Interviewer: The target is an X8 domain-containing protein: MANKAALALPLWLLLLSFTSETLLMVHGQEQKTWCVAKPSTEAAALQGILDYACSQVDCSIMEKGCPCSLPDNLINRASIAMNLYYQANGRNRWNCIFRNSALVVVTDPSYGKCIYA

The starting minibinder is: QSFSPEEQELYIGYLERYYKILLEQGGDPNDPVVKKARRMIEEAKKNGLSPEEFDEIQSLLDKKFDSQEEEEDDQ

Computed backbone of the complex, before any changes:
Amino acid sequence: MANKAALALPLWLLLLSFTSETLLMVHGQEQKTWCVAKPSTEAAALQGILDYACSQVDCSIMEKGCPCSLPDNLINRASIAMNLYYQANGRNRWNCIFRNSALVVVTDPSYGKCIYA
Amino acid sequence: QSFSPEEQELYIGYLERYYKILLEQGGDPNDPVVKKARRMIEEAKKNGLSPEEFDEIQSLLDKKFDSQEEEEDDQ
């Protein structure tokens, strides 16, 4: 009389409830994090990261005349680009590896009028 | 060769956030090099920031980032 189909309906509803609460616990506890370049990263690696990230996401915030274009140094540019990539991909830690050239930080790296994504 | 007032404000903010990230990553605020960088940032707020001072402050902070990474590896 009680069959697995009847139990499956309550379990399906429980799964929806669990997934909702699990998502809230994972995302609702989100400490906003950013992905920035390690200062010790070699210039060739930073350039490669910048090129790759900007091929995947819109890097127009670093265009000349925008606050994020300054200071014009490779570490800053690569950091902005990798963070754009990181945020665009949902802030998953594997999107902030860049061959061990990146740091996940909880301090907002924005400065002046340059607001990191 | 000098920064505009807008650039000075922007670059001082840049150095301040870099200092904060250093501390988040385990930097010691009582380290003489870190204290020198902090003093130079505070002086720049009062008297302005030159490109030479920007480079020097950046270099002091970078050095302690590298030292922190080496220290972690040594442990």

Designer: All structures and outcomes here are computed predictions, with no measurements behind them.

Interviewer: Does changing binder Glu24 to Gln outperform the starting sequence?

Designer: No, it is predicted to underperform. Glu24, in helix 1, hydrogen-bonds to target Thr107 and the backbones of Val106 and Thr107. A neutral amide probably accepts those bonds less well than a carboxylate.

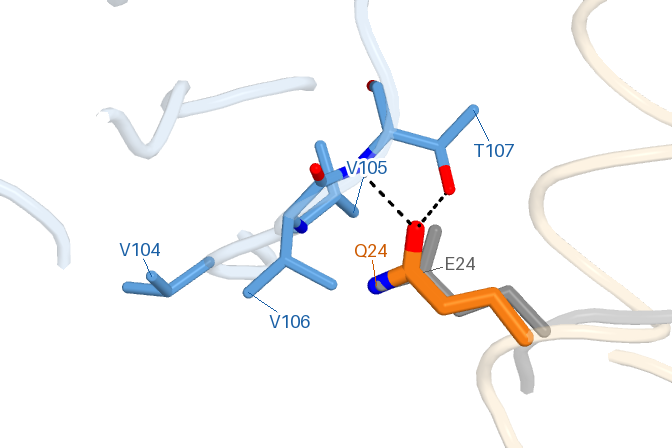
Binder Glu24 to Gln, old side chain gray and new orange, with target Val104 through Thr107 in blue. Dashes in these pictures mark polar contacts in a single prediction; the text goes by what most predictions agree on, which may be fewer bonds.

Interviewer: How would you classify Lys20 to Leu, Glu24 to Gln and Phe65 to Tyr together?

Designer: Strongly detrimental to predicted affinity. Besides losing the carboxylate, this alters Lys20, which grazes target Thr107, and Phe65, which rests on target Pro39 and Leu103. No reliable pose emerges to separate their effects.

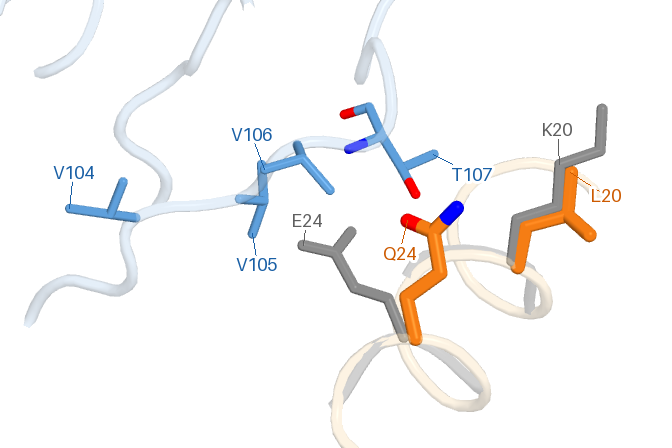
Glu24 to Gln and Lys20 to Leu, overlaid on the parent pose beside target Val104 through Thr107.

Interviewer: Do Leu10 to Phe and Tyr14 to Met weaken or strengthen the grip?

Designer: They weaken the modelled grip. Both original residues meet target Tyr111, with Leu10 also against target Leu70 and Tyr14 against target Pro71. The replacements are hydrophobic, so shape may matter, though their placement is uncertain.

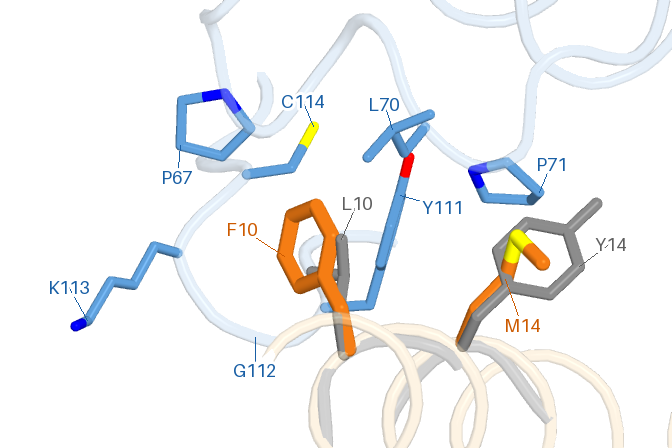
Leu10 to Phe and Tyr14 to Met, overlaid on the parent pose near target Leu70, Pro71 and Tyr111.

Interviewer: Does Tyr14 to Gln beat the parent sequence?

Designer: No, it is expected to do worse. The ring lies against target Pro71, Asn76 and Tyr111, and flexible glutamine probably cannot replace that broad surface.

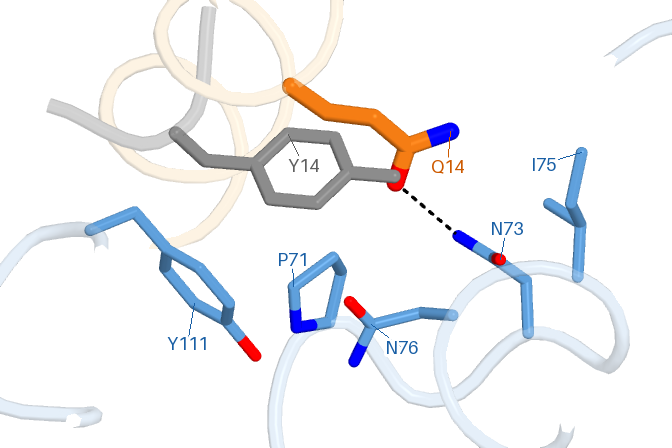
Tyr14 to Gln, with target Pro71, Asn76 and Tyr111.

Interviewer: Is Tyr11 to Trp enhancing, neutral or detrimental?

Designer: Strongly detrimental in the prediction. Tyr11 covers target Leu70 and Pro71. The larger indole may not fit there, but the variant has no dependable pose to confirm it.

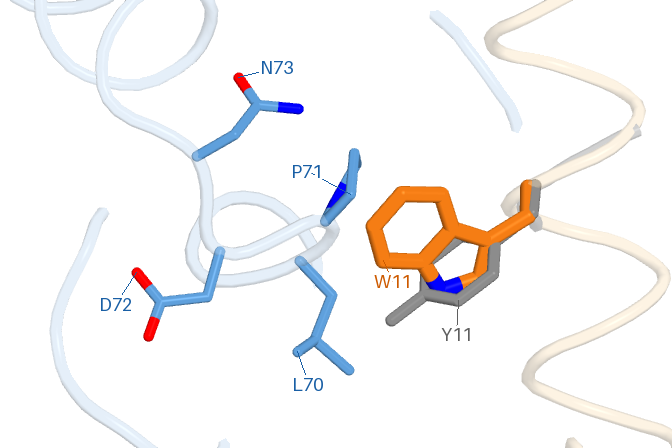
Tyr11 to Trp, overlaid on the parent pose near target Leu70 and Pro71.

Interviewer: What do Leu10 to Phe, Arg17 to Tyr and Asp66 to Asn do to the grip?

Designer: They are predicted to weaken it. Arg17 hydrogen-bonds to the backbone of target Pro109, while Asp66 only brushes target Ser40. Losing that bond or crowding binder position 10 could be responsible.

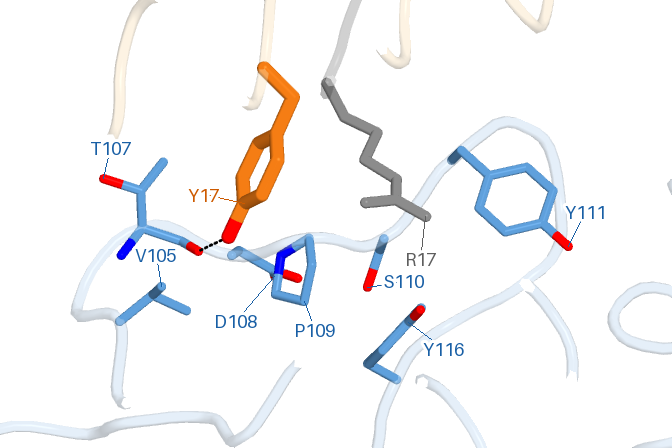
Arg17 to Tyr, with target Pro109 and Tyr111.

Interviewer: Does combining Leu10 to Lys, Tyr14 to Gln and Glu24 to Asn outperform the parent sequence?

Designer: No, its predicted binding is far worse. It plausibly puts a charge against target Leu70, strips a ring from beside target Pro71, and shortens the reach toward target Thr107.

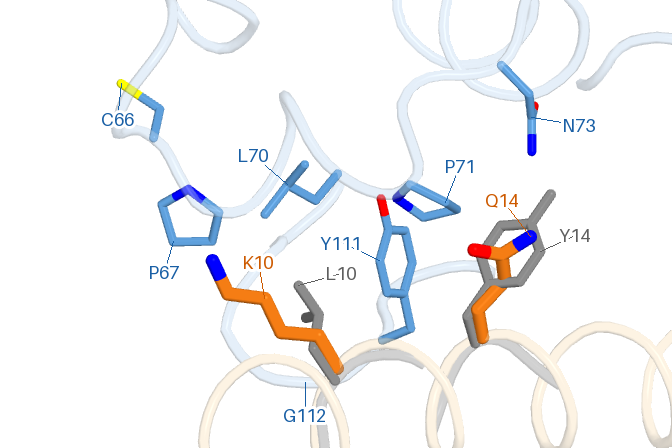
Tyr14 to Gln and Leu10 to Lys, overlaid on the parent pose near target Leu70, Pro71 and Tyr111.

Interviewer: How would you classify Gly13 to Gln with Phe65 to Met?

Designer: Enhancing, by prediction, and this variant becomes the parent sequence. Gly13 hardly reaches target Tyr111, whereas Gln13 hydrogen-bonds to the backbone of target Gly112. In helix 3, Met65 keeps target Pro39 but gives up Leu103, and binder Asp66 gains a bond to the backbone of target Ser40. Either edit could contribute.

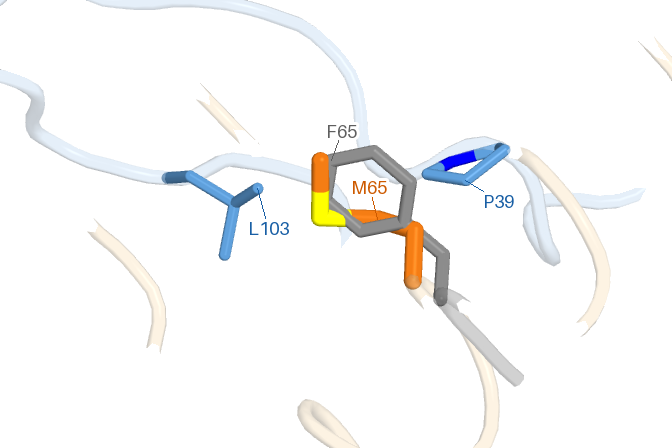
Phe65 to Met, with target Pro39 and Leu103.

Interviewer: Does Ile21 to Glu tighten or loosen the grip?

Designer: It loosens the computed grip. Ile21 sits against target Thr107 and Pro109, but Glu21 finds no lasting contact and the binder docks differently. Burying a charge there is probably costly.

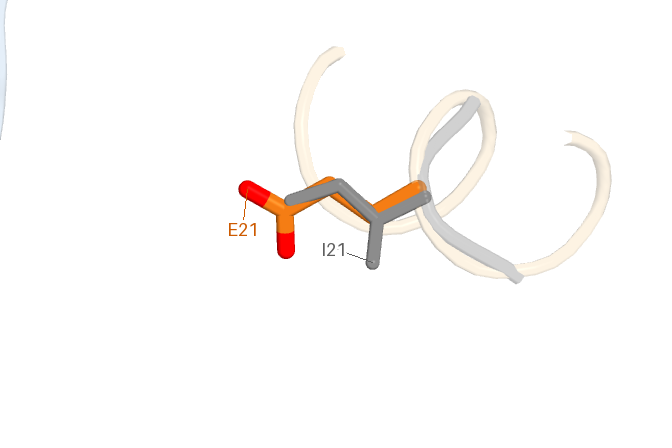
Ile21 to Glu, with the parent binder overlaid on the new pose.

Interviewer: Does Leu10 to Phe alone improve on the parent sequence?

Designer: No, it is predicted to fall far short. Leucine fits against target Leu70 and Tyr111, while the variant has no convincing placement, suggesting the ring is too bulky.

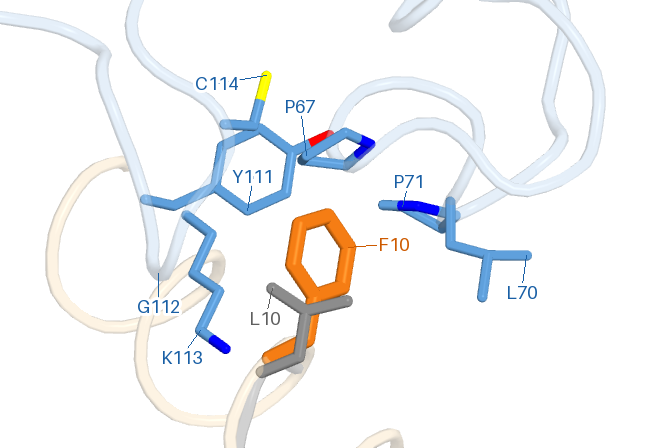
Leu10 to Phe, overlaid on the parent pose near target Leu70 and Tyr111.

Interviewer: What is the effect of Leu10 to Ile with Gln13 to Gly?

Designer: Detrimental to modelled affinity. Ile10 still meets target Leu70 and Tyr111, but Gly13 loses the bond to target Gly112, which seems the likelier cause.

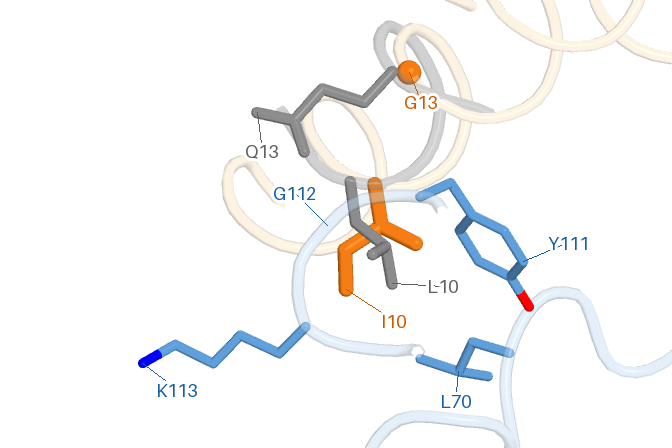
Leu10 to Ile and Gln13 to Gly, with target Leu70, Tyr111 and Gly112.

Interviewer: Do Ser4 to Thr, Leu10 to Ile and Asp66 to Ile weaken or strengthen the grip?

Designer: They strengthen the predicted grip, and all three carry forward. Binder position 4, in a loop, has no stable contact either way, and Ile10 keeps leucine's partners. Ile66 trades the bond to target Ser40 for packing against both Pro39 and Ser40. That nonpolar contact may help, though no variant isolates it.

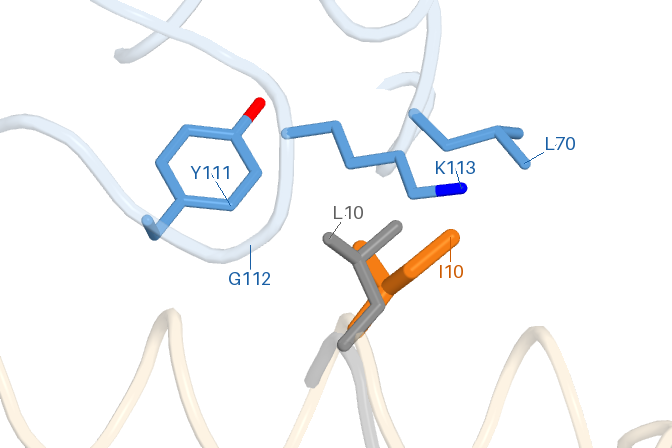
Leu10 to Ile, with target Leu70 and Tyr111.

Interviewer: Does the variant with Tyr11 to Arg, Arg17 to Trp and Met65 to Tyr outperform this parent sequence?

Designer: No, it underperforms greatly in the prediction. Arg11 loses tyrosine's hold on target Leu70 and Pro71. Trp17 keeps the bond to target Pro109 and reaches Val36 and Tyr116, but drops arginine's bond to target Asn76. Tyr65 meets target Leu103 instead of Pro39. The pose shifts, and the new contacts apparently cannot repay the losses.

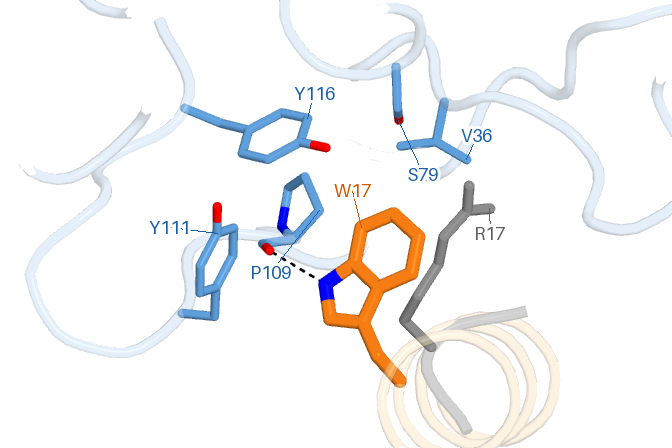
Arg17 to Trp, with the parent binder overlaid on the new pose near target Val36, Pro109 and Tyr116.

Interviewer: How would you classify Glu24 to Trp with Gln25 to Leu?

Designer: Strongly detrimental to expected affinity. Trp24 lies along target Val105 through Thr107 without glutamate's hydrogen bonds, and binder position 25 stays marginal. Packing seems a poor substitute for those bonds.

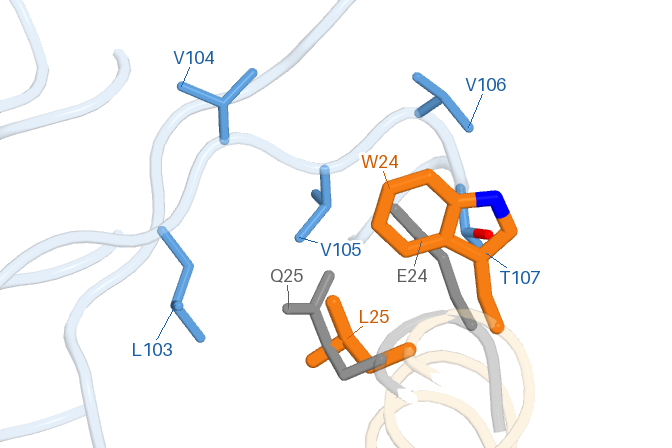
Glu24 to Trp and Gln25 to Leu, with target Leu103 through Thr107.

Interviewer: Does Tyr14 to Phe weaken or strengthen the grip?

Designer: It sharply weakens the predicted grip. Phe14 still touches target Pro71, Asn76 and Tyr111, so the contacts don't explain why losing the hydroxyl costs so much.

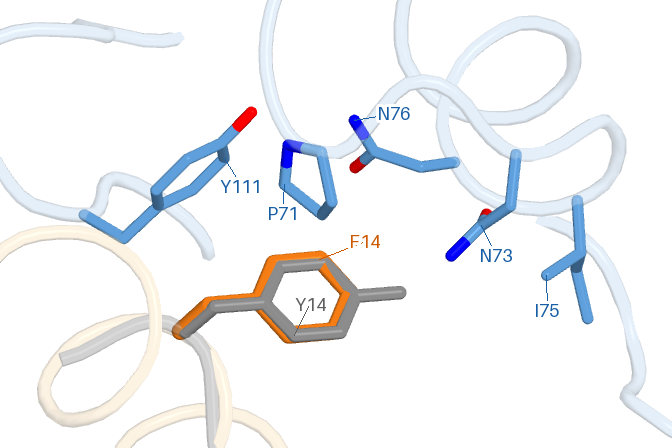
Tyr14 to Phe, with target Pro71, Asn76 and Tyr111.

Interviewer: Does Glu70 to Lys outperform the parent sequence?

Designer: Yes, it is predicted to, and the edit stays. Neither side chain holds the target, but neighbouring binder Glu69 gains a bond to the backbone of target Ser40. Reversing a charge in this acidic stretch may steady helix 3.

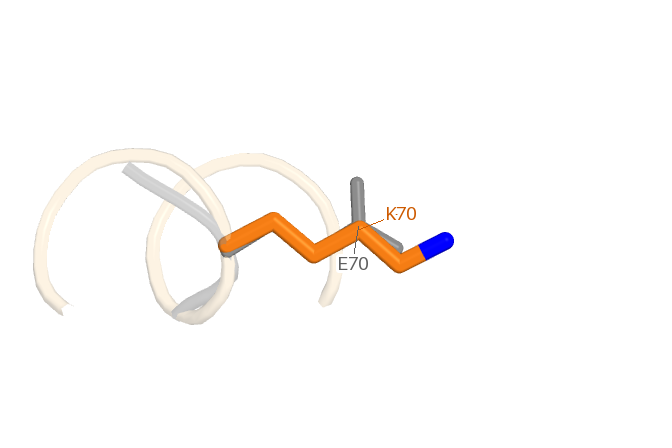
Glu70 to Lys on the binder.

Interviewer: Which design is best overall?

Designer: The one carrying Thr4, Ile10, Gln13, Met65, Ile66 and Lys70. Its interface is confidently modelled, and its predicted binding far exceeds the start's: QSFTPEEQEIYIQYLERYYKILLEQGGDPNDPVVKKARRMIEEAKKNGLSPEEFDEIQSLLDKKMISQEKEEDDQ

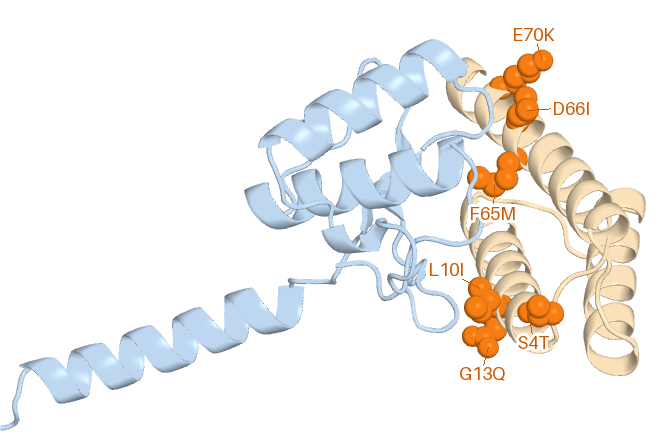
The final complex, target pale blue and binder pale orange, with side chains that differ from the start as orange spheres.

Interviewer: What does this target want from a binder?

Designer: On helix 1, the predictions favor Leu or Ile at position 10 and tyrosines at 11 and 14, covering target Leu70, Pro71 and Tyr111, plus nonpolar Ile21 against target Thr107 and Pro109. They also favor side chains that hydrogen-bond to the target's loop backbone: binder Gln13 with target Gly112, Arg17 with target Pro109, and Glu24 with target Val106 and Thr107.

On helix 3, the favored combination puts nonpolar Met65 and Ile66 against target Pro39, and Glu69 on target Ser40, with binder Lys70 alongside. The predictions argue against Phe at binder position 10, Trp at 11, an acid at 21, removing the carboxylate at 24, and replacing Tyr14, even with Phe.